The starting design is an antibody Fv set against DNA-directed RNA polymerase subunit Rpo5.

Target: MKFPFFNLFKHYLVPVHEFATESEVQELEKKYSIFTYQLPKISAEDPAVQLLGAKVGDVLKIKRNSPTAGEFLVYRTVVP

Starting design: VH: EVQLQQSGAELVKPGASVKLSCTASGFIFKFDYAHWVKQRPEQGLEWIGRIAMEAGVIKYDPKFQGKATITADTSSNSAYLQLSSLTSEDTAVYYCSRYTITLRDEYWGQGTLVTVSA VL: DIQMTQSPSSLSASLGGKVTITCKASQDISFVLAWYQHKPGKGPRLLIHYIKVLQPGIPSRFSGSGSGRDYSFSISNLEPEDIATYYCLQEWRYPTFGGGTKLEIK

A model of the two together, with the target as the first chain:
């Protein structure tokens, strides 16, 4: 069955979303001195979340580009 | 099979210190958080602090700064809680718990009773 | 610090009935609210996280709702095994438990 669903990864406007590892989250908390659940949020209804199969509570790693900062990683927690 | 085993009950005198242990079996603690929670008789639960086992980052509730010291030994799959300058207010059951970021694999130890008595 | 005001402190209900427990946070806690069950001689048991997401193996007769500062937890079709003390927990900042609700079934 070929593309019964919109293939989000073909769309250049959607950054690559991956699961963050437990170790990456621990290092992030260390580097920025944050509380575990104070990461920015992303909805469980977000198409990228659903395509990745992420669940509430998962932390995602998102590669972004900025005209001033270049490539950087953004971390977000999946919430209802 | 998968469990957190806590050290045995302690009867100690005021002014002393005690060190409680929490050892994982059936899973590897290294990639997790270890939390410590206090329950005084006829009272609710209080979060003491936690350690990120691999990164070594510790957070304490400000009420327990100076009272509690949390450490970990990833090679022995263990976390520890040391309580200093014990008073009667430290008489409680102390629980350790482990959870991942998703909270889907949360485990609790059986609790350790600490009794502070002259 | 974020304070969690849980009510009632105790309640008694009939088998097959329904109970509701509430928690009010002293500030917005951004979805980071869990509900625990605690029975004597055992460690606490996580029932619900992120307001309403049931842990694996927890029956759907347990439910949660709320937003902002105001949260509710309900148990329907009460069974004898539900005799326990229940706590809310916020983890937005330094985790703090509510004062607990002791449930008895008459």
């Amino acid at each position: 069955m070929k593309f019964p669903f919109f293939n989000l990864f073909k769309h250049y406007l959607v950054p690559v979303h991956e699961f963050a590892t437990e170790s990456e989250v621990q290092e992030l908390e260390k580097k920025y001195s944050i509380f575990t659940y104070q990461l920015p949020k992303i909805s469980a209804e977000d198409p990228a979340v659903q395509l990745l199969g992420a669940k509430v509570g998962d932390v995602l790693k998102i590669k972004r580009n900025s005209p001033t900062a270049g490539e950087f990683l953004v971390y977000r927690t999946v919430v209802p | 099979e998968v469990q957190l085993q806590q050290s045995g009950a302690e009867l100690v005198k005021p002014g002393a210190s005690v060190k409680l242990s929490c050892t994982a079996s059936g899973f590897i603690f290294k990639f997790d958080y270890a939390h410590w929670v206090k329950q005084r008789p006829e009272q609710g639960l209080e979060w003491i602090g936690r350690i990120a086992m691999e990164a070594g980052v510790i957070k304490y509730d400000p009420k327990f700064q100076g009272k509690a010291t949390i450490t970990a030994d990833t090679s022995s799959n263990s976390a520890y809680l040391q309580l200093s300058s014990l008073t009667s207010e430290d008489t409680a059951v102390y629980y350790c718990s482990r959870y991942t970021i998703t909270l889907r694999d949360e485990y609790w130890g059986q609790g350790t009773l600490v009794t502070v008595s002259a | 610090d974020i304070q969690m005001t849980q009510s009632p402190s105790s309640l008694s209900a009939s088998l097959g009935g329904k109970v509701t427990i509430t928690c009010k946070a002293s500030q917005d806690i951004s979805f980071v609210l869990a509900w625990y069950q605690h029975k004597p001689g055992k460690g606490p048991r996580l029932l619900i996280h992120y307001i309403k997401v049931l842990q694996p193996g927890i029956p759907s007769r347990f439910s949660g709702s709320g937003s902002g500062r105001d949260y509710s937890f309900s148990i329907s079709n009460l069974e004898p095994e539900d005799i326990a003390t229940y706590y809310c927990l916020q983890e937005w900042r330094y985790p703090t438990f509510g004062g607990g609700t002791k449930l008895e079934i008459k």

Binder residues are marked HC (heavy chain) or LC (light chain) and numbered sequentially along each chain; unmarked residues belong to the target. The HC loops meet a target helix carrying Glu22, Gln26 and Glu29. Both chains reach the loop bearing Phe35 and Tyr37, while LC Tyr50 covers Val56, Gly57, Val79 and Pro80. All structures and outcomes here are computed predictions, with no experiment to confirm them.

## Trial 1: HC 33

HC Tyr33 rests against Gln26 and Glu29 and hydrogen-bonds to the latter. True or false: changing HC Tyr33 to Phe weakens predicted binding.

True, it weakens. No reliable pose emerges, but Phe lacks only the hydroxyl, so the bond to Glu29 probably matters.

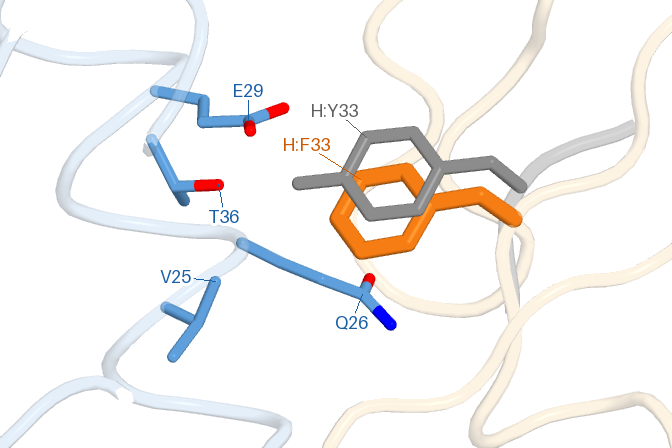
HC Tyr33 to Phe, with the old side chain gray, the new one orange, and target Val25, Gln26, Glu29 and Thr36 blue. Each close-up shows one of several predicted models, with close polar atoms joined by dashes; the text counts only contacts that most of the models share.

## Trial 2: HC 100 and 103, LC 94

HC Thr100 touches Glu22, HC Leu103 has no steady partner, and LC Tyr94 touches Phe35. Is changing HC Thr100 to Glu, HC Leu103 to Phe and LC Tyr94 to Phe a help, a hindrance or neither?

A predicted hindrance. The pose is uncertain, though repulsion between the new Glu and Glu22 could contribute.

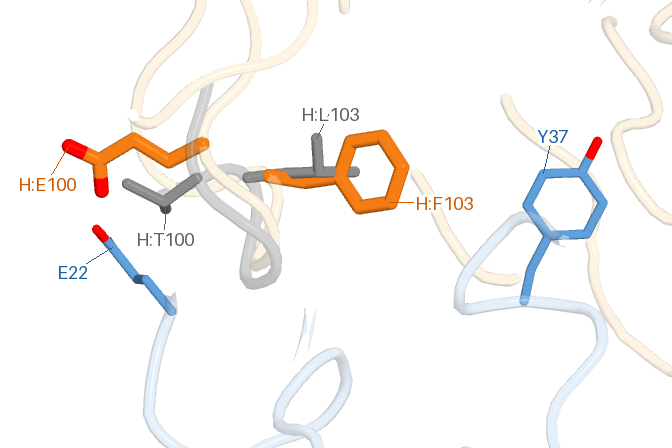
HC Thr100 to Glu and HC Leu103 to Phe, with target Glu22 and Tyr37.

## Trial 3: LC 30

LC Ser30, in CDR-L1, grazes Lys41. Does changing LC Ser30 to Asp hurt predicted binding?

No, it helps greatly, and this variant becomes the incumbent, the best design so far and the base for further changes. Asp lies against Lys41 and forms a salt bridge, the likely source of the gain. LC Phe31 also picks up Val79 and LC Lys52 picks up Pro80, while HC Tyr99 eases off Tyr37.

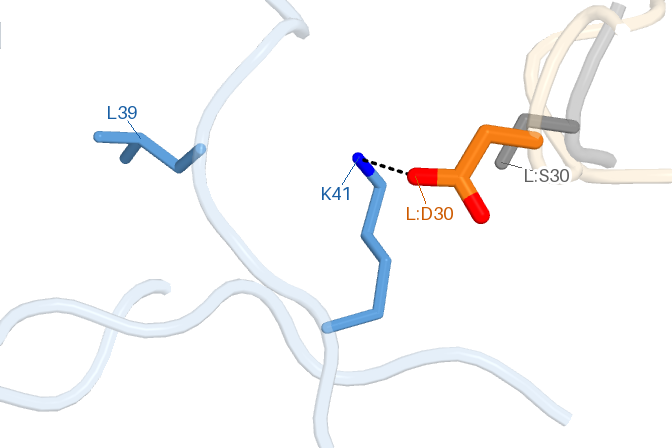
LC Ser30 to Asp, with target Leu39 and Lys41.

## Trial 4: HC 99, LC 31 and 50

HC Tyr99 skims Tyr37, LC Phe31 touches Val79, and LC Tyr50 covers Val56, Gly57, Val79 and Pro80. True or false: HC Tyr99 to Met, LC Phe31 to Glu and LC Tyr50 to Thr together weaken predicted binding.

True, by a wide margin. The variant cannot be placed with confidence. Removing two aromatic rings from the nonpolar patch around Val79 is a plausible cause.

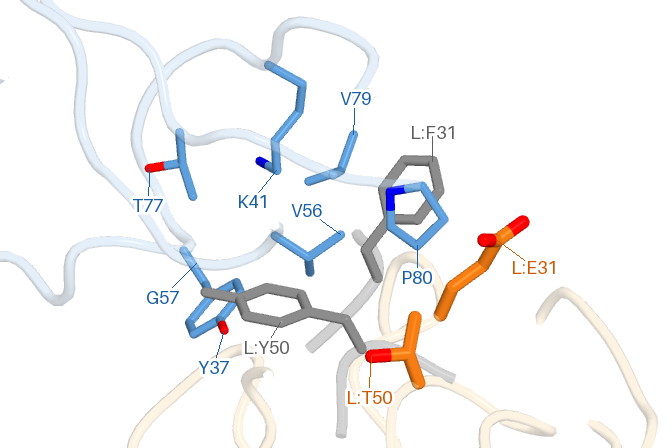
LC Tyr50 to Thr and LC Phe31 to Glu, with target Lys41, Val56, Val79 and Pro80.

## Trial 5: HC 104, LC 50 and 91

HC Arg104 hydrogen-bonds to the Val56 backbone, LC Tyr50 covers the Val79 patch, and LC Glu91 touches Tyr37. What is your verdict on HC Arg104 to Val, LC Tyr50 to Arg and LC Glu91 to Arg: help, hindrance or neither?

A large predicted hindrance, with no trustworthy pose. Val cannot make a side-chain hydrogen bond, and the new charges may suit these largely nonpolar surfaces poorly.

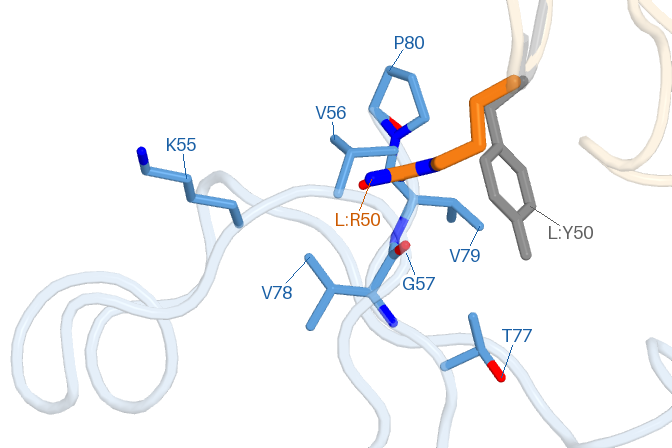
LC Tyr50 to Arg, laid onto the earlier design's pose, with target Val56, Gly57, Val79 and Pro80.

## Trial 6: HC 31 and 99, LC 52

HC Phe31 lies against Glu22, Ser23 and Gln26, its backbone bonding to Gln26. HC Tyr99 skims Tyr37, and LC Lys52 touches Pro80. Do HC Phe31 to Lys, HC Tyr99 to Ile and LC Lys52 to Trp hurt predicted binding?

Yes, severely. Lost aromatic packing could contribute, but without a dependable pose the cause stays open.

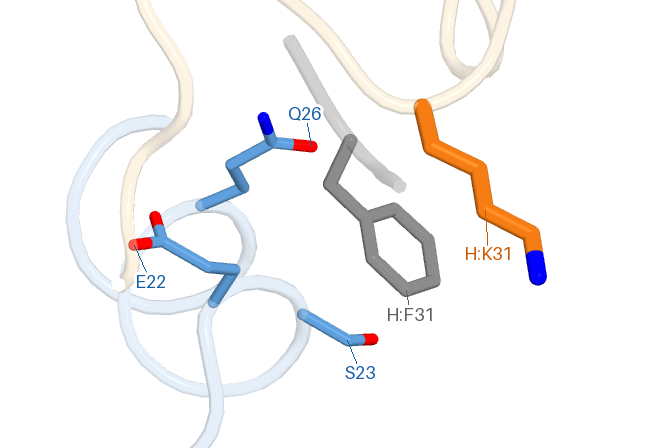
HC Phe31 to Lys, laid onto the earlier design's pose, with target Glu22, Ser23 and Gln26.

## Trial 7: HC 52 and 54, LC 91

HC Ala52 grazes Gln26, HC Glu54 now lacks a steady contact, and LC Glu91 touches Tyr37. True or false: HC Ala52 to Gly, HC Glu54 to Ser and LC Glu91 to Met weaken predicted binding.

False, it strengthens, giving a new incumbent. HC Ser54 hydrogen-bonds to Ser23 and, through its backbone, Gln26, while Gly and Met keep their predecessors' partners. Backbone bonds also appear from HC Met53 to Gln26 and from HC Ile101 to Tyr37. A closer fit on the helix or an uncharged neighbour for Tyr37 may explain the gain.

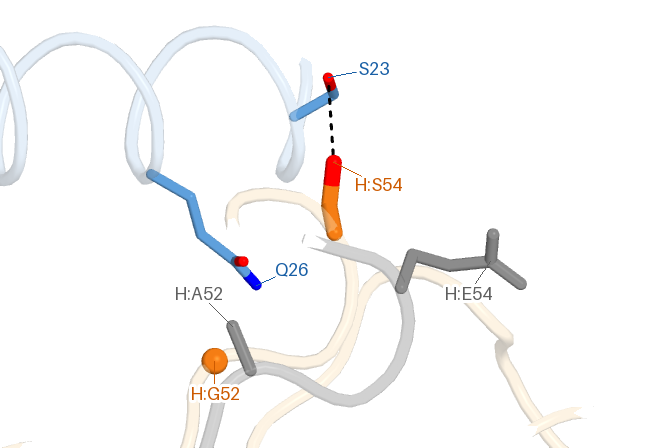
HC Glu54 to Ser and HC Ala52 to Gly, with the old binder laid onto the new pose beside target Ser23 and Gln26.

## Trial 8: HC 32, 103 and 104

The HC Asp32 backbone bonds to Gln26, and HC Leu103 now touches Tyr37. HC Arg104 bonds to the Val56 backbone and forms a salt bridge with Asp58. Are HC Asp32 to Ser, HC Leu103 to Ile and HC Arg104 to Tyr a help, a hindrance or neither?

A predicted hindrance. Ser and Ile preserve the old contacts. Tyr keeps the Val56 bond and touches Lys55 but forfeits the salt bridge, which is the likeliest cost.

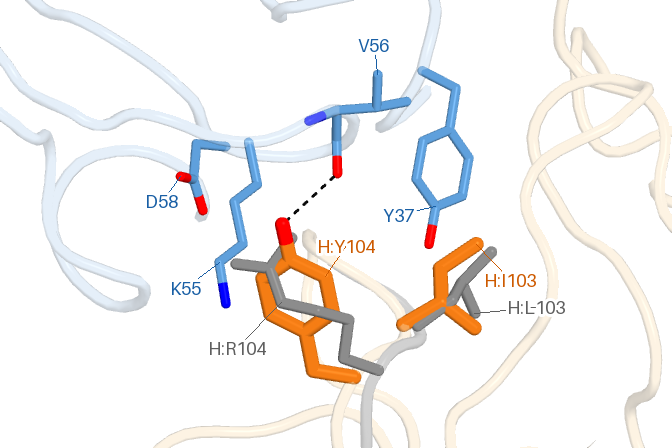
HC Arg104 to Tyr and HC Leu103 to Ile, with target Tyr37, Lys55, Val56 and Asp58.

## Trial 9: HC 32, LC 93

HC Asp32 holds Gln26 through its backbone, and LC Arg93 leans on Phe35. Do HC Asp32 to Gly and LC Arg93 to Gly hurt predicted binding?

No, they help, and both enter the incumbent. HC Gly32 keeps the backbone bond, while LC Gly93 only brushes Phe35 and Gln38. HC Ala55 gains Glu27 and HC Tyr99 regains Tyr37, though HC Tyr33 loses Thr36 and LC Trp92 loses Tyr37. Shedding side chains may let the loops settle better.

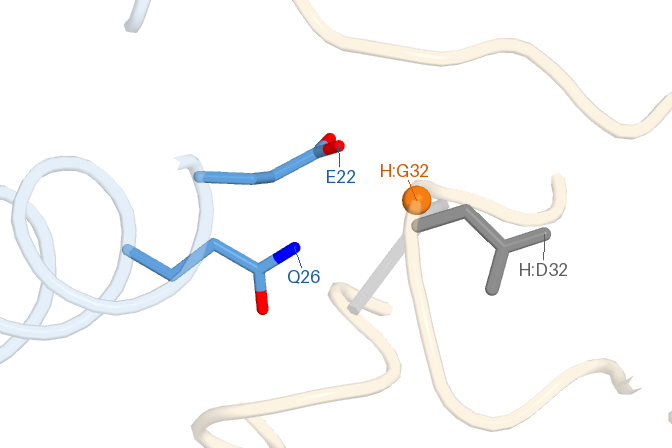
HC Asp32 to Gly, with target Glu22 and Gln26.

## Trial 10: HC 103, LC 31

HC Leu103 sits against Tyr37, and LC Phe31 against Val79. True or false: HC Leu103 to Gln and LC Phe31 to Ile weaken predicted binding.

True, greatly. Ile keeps Val79 and adds Lys41, but Gln hardly reaches Tyr37, and HC Tyr99 loses that ring too. Contacts with Glu27 and Gly57 also slip. Thinner nonpolar cover around Tyr37 may be responsible.

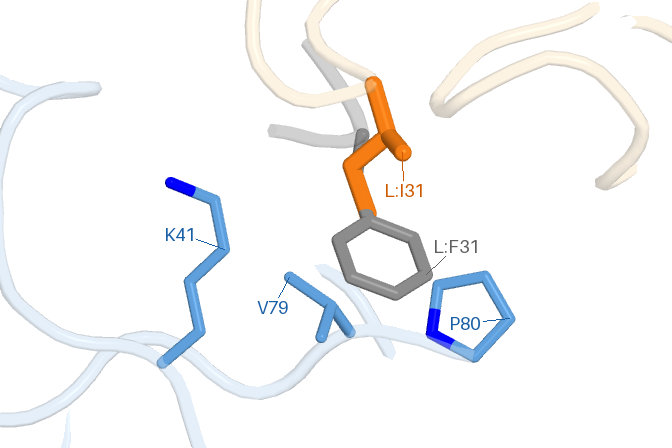
LC Phe31 to Ile, with target Lys41, Val79 and Pro80.

## Trial 11: HC 56 and 59, LC 52

HC Gly56 grazes Gln26, HC Lys59 touches Phe35, and LC Lys52 touches Pro80. Would you call HC Gly56 to Asn, HC Lys59 to Val and LC Lys52 to Trp a help, a hindrance or neither?

A large predicted hindrance. Each keeps its partner, so the direct contacts explain little. Despite some new packing elsewhere, HC Arg50 loses its Thr36 bond, HC Ala55 its packing on Gln26 and HC Tyr99 its hold on Tyr37, suggesting an unfavorable shift.

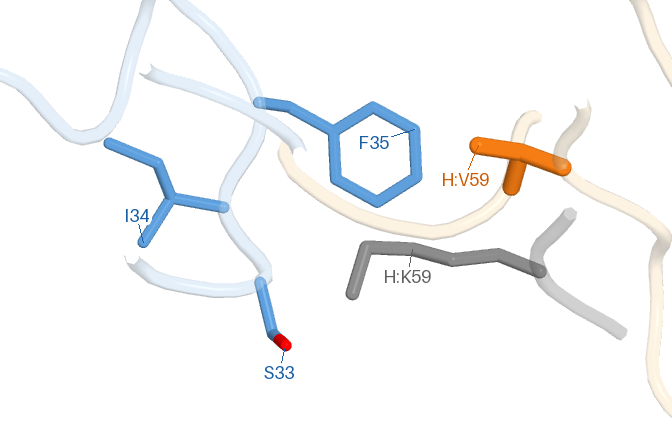
HC Lys59 to Val, with target Ser33, Ile34 and Phe35.

## Trial 12: HC 99

HC Tyr99, in CDR-H3, lies against Tyr37. Does changing HC Tyr99 to Ser hurt predicted binding?

Yes, badly. Ser finds no steady partner, and HC Ile101 loses Thr36. The ring probably both covers Tyr37 and supports its own loop. That would fit the losses with Met and Ile here, although those came with other changes.

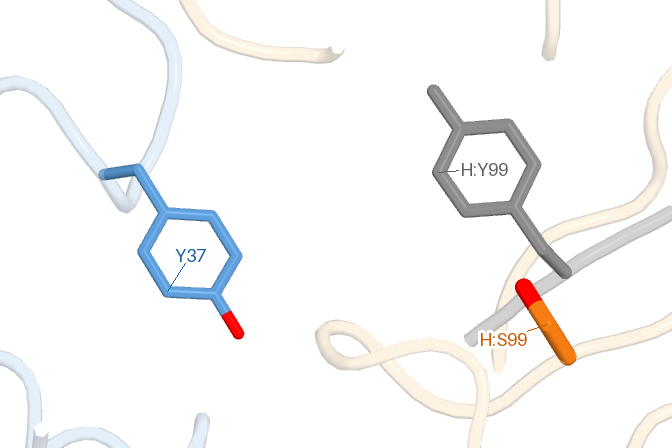
HC Tyr99 to Ser, with target Tyr37.

## Trial 13: LC 31 and 93

LC Phe31 touches Val79, while LC Gly93 brushes Phe35 and Gln38. True or false: LC Phe31 to His and LC Gly93 to Leu weaken predicted binding.

True, it weakens. His keeps Val79, Leu meets Phe35, and packing returns elsewhere on Thr36 and Tyr37, so the contacts do not explain the loss. Perhaps His is too polar for Val79, or CDR-L3 benefits from glycine's flexibility.

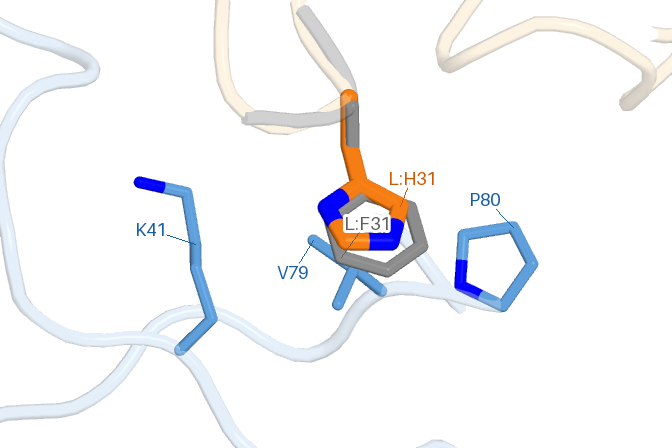
LC Phe31 to His, with target Lys41, Val79 and Pro80.

## Trial 14: HC 53 and 101, LC 50

The HC Met53 backbone bonds to Gln26. HC Ile101 nestles among Glu22, Val25 and Thr36, with backbone bonds to Glu22 and Tyr37, and LC Tyr50 covers the Val79 patch. Are HC Met53 to Leu, HC Ile101 to Asn and LC Tyr50 to Ser a help, a hindrance or neither?

A large predicted hindrance. Leu merely grazes Gln26, as Ser does Val56. Asn bonds to Thr36 and Tyr37 and touches Gly57 but abandons Glu22 and Val25, while HC Tyr99 and HC Leu103 leave Tyr37. Widespread loss of nonpolar packing is the probable cause.

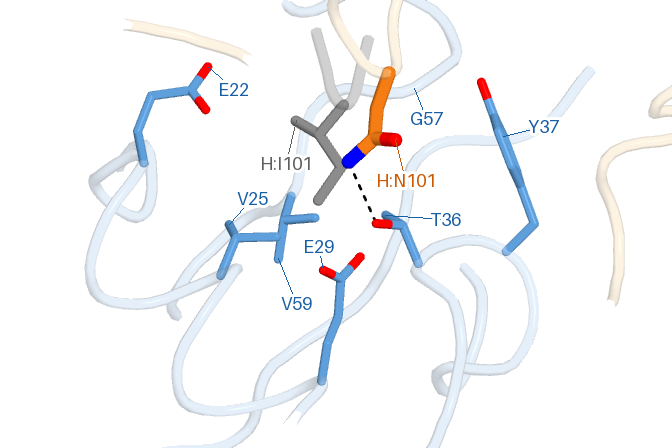
HC Ile101 to Asn, with target Glu22, Val25, Thr36, Tyr37 and Gly57.

## Trial 15: HC 103, LC 94

HC Leu103 touches Tyr37, and LC Tyr94 touches Phe35. Do HC Leu103 to Met and LC Tyr94 to Pro hurt predicted binding?

Yes, they do. Both contacts survive, HC Tyr33 gains Thr36 and HC Ala55 loses Glu27, leaving no clear explanation. Pro may constrain the loop or cover Phe35 less well than an aromatic ring.

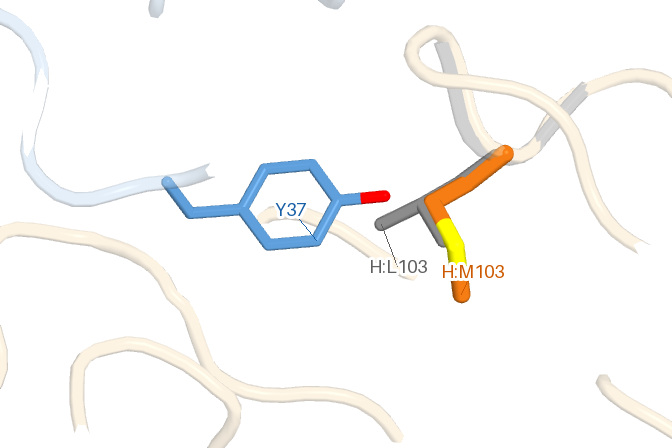
HC Leu103 to Met, with target Tyr37.

## Trial 16: HC 102 and 104, LC 91

HC Thr102 touches Gly57, HC Arg104 holds Asp58 and the Val56 backbone, and LC Met91 touches Tyr37. True or false: HC Thr102 to Arg, HC Arg104 to His and LC Met91 to Trp weaken predicted binding.

True, it weakens. The new Arg takes over the Asp58 salt bridge and Trp stays on Tyr37, but His makes no lasting contact. The relocated bridge may not repay the lost Val56 bond, or Trp may be too bulky.

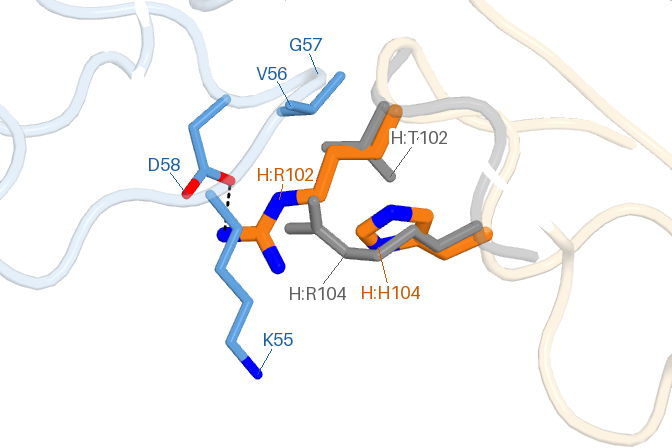
HC Thr102 to Arg and HC Arg104 to His, with target Val56, Gly57 and Asp58.

## Trial 17: HC 54 and 102

HC Ser54 bonds to Ser23 and Gln26, and HC Thr102 touches Gly57. What is your verdict on HC Ser54 to Glu and HC Thr102 to Asn: help, hindrance or neither?

Neither, really: predicted binding barely shifts, and the incumbent stays. Glu trades the Ser23 bond for another to Gln26 and sits near the like charge of Glu22, while Asn adds a bond to Asp58. These effects may cancel, or Ser may have contributed little in trial 7.

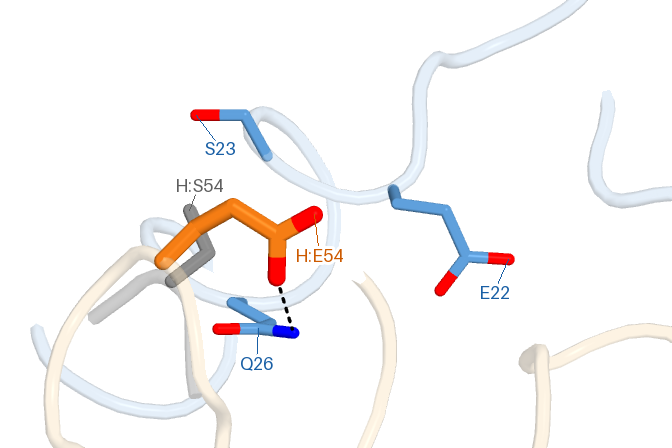
HC Ser54 to Glu, with target Glu22, Ser23 and Gln26.

## Trial 18: HC 101, LC 32

HC Ile101 contacts Glu22, Val25, Thr36 and Tyr37, and LC Val32 touches Tyr37. Do HC Ile101 to Val and LC Val32 to Gly hurt predicted binding?

Yes, they hurt. HC Val101 keeps Glu22 and Val25 but loses Thr36 and the Tyr37 bond, and Gly scarcely reaches Tyr37. LC Tyr50 gains Tyr37 and Thr77, but HC Tyr99 leaves Tyr37 and HC Arg50 loses its Thr36 bond. The smaller side chains probably underfill the interface.

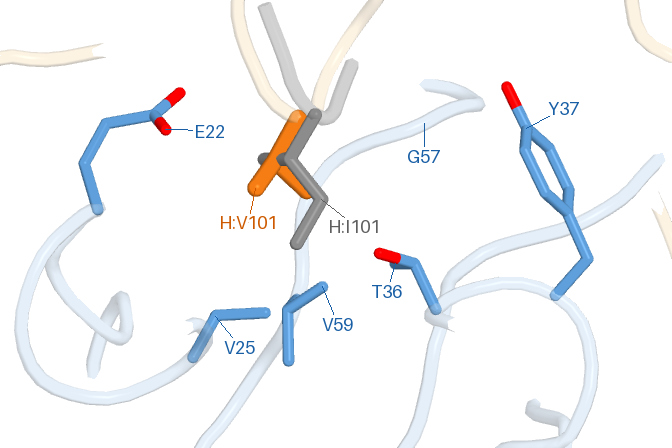
HC Ile101 to Val, with target Glu22, Val25, Thr36 and Tyr37.

## What the target wants

The best design is the incumbent from trial 9, predicted to bind far better than the start, with a confidently modelled interface. It carries HC Asp32 to Gly, HC Ala52 to Gly, HC Glu54 to Ser, LC Ser30 to Asp, LC Glu91 to Met and LC Arg93 to Gly.

Final design: VH: EVQLQQSGAELVKPGASVKLSCTASGFIFKFGYAHWVKQRPEQGLEWIGRIGMSAGVIKYDPKFQGKATITADTSSNSAYLQLSSLTSEDTAVYYCSRYTITLRDEYWGQGTLVTVSA VL: DIQMTQSPSSLSASLGGKVTITCKASQDIDFVLAWYQHKPGKGPRLLIHYIKVLQPGIPSRFSGSGSGRDYSFSISNLEPEDIATYYCLQMWGYPTFGGGTKLEIK

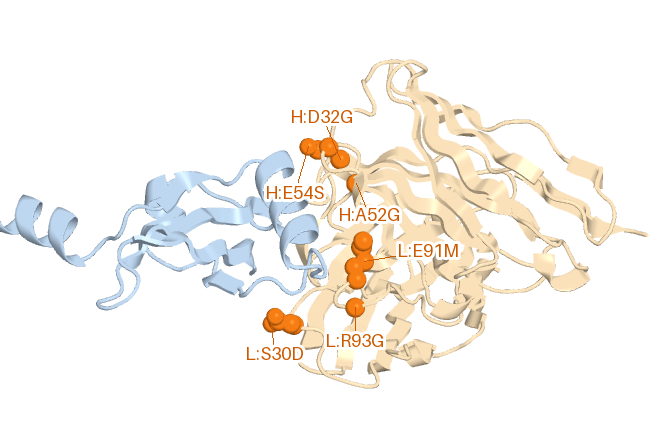
The final complex, with the target pale blue, the binder pale orange and side chains that differ from the start as orange spheres.

Single changes give the firmest lessons: the predictions favor Asp at LC 30 opposite Lys41, Tyr at HC 33 to hydrogen-bond with Glu29, and Tyr at HC 99 against Tyr37.

More tentatively, the grouped changes favor nonpolar side chains around Tyr37, namely HC Leu103, LC Val32 and LC Met91, with HC Ile101 filling the space by Val25 and Thr36. They also favor aromatic LC Phe31 and LC Tyr50 over the Val79 patch, and HC Arg104 reaching both Asp58 and the Val56 backbone. Gln26 is held largely by the binder's backbone, and small residues at HC 32, 52 and 54 appear to suit it.

The predictions argue against shrinking the nonpolar contacts or making them polar, and against bulk for its own sake: every variant that introduces Trp, at LC 52 or LC 91, fares worse, although always alongside other changes.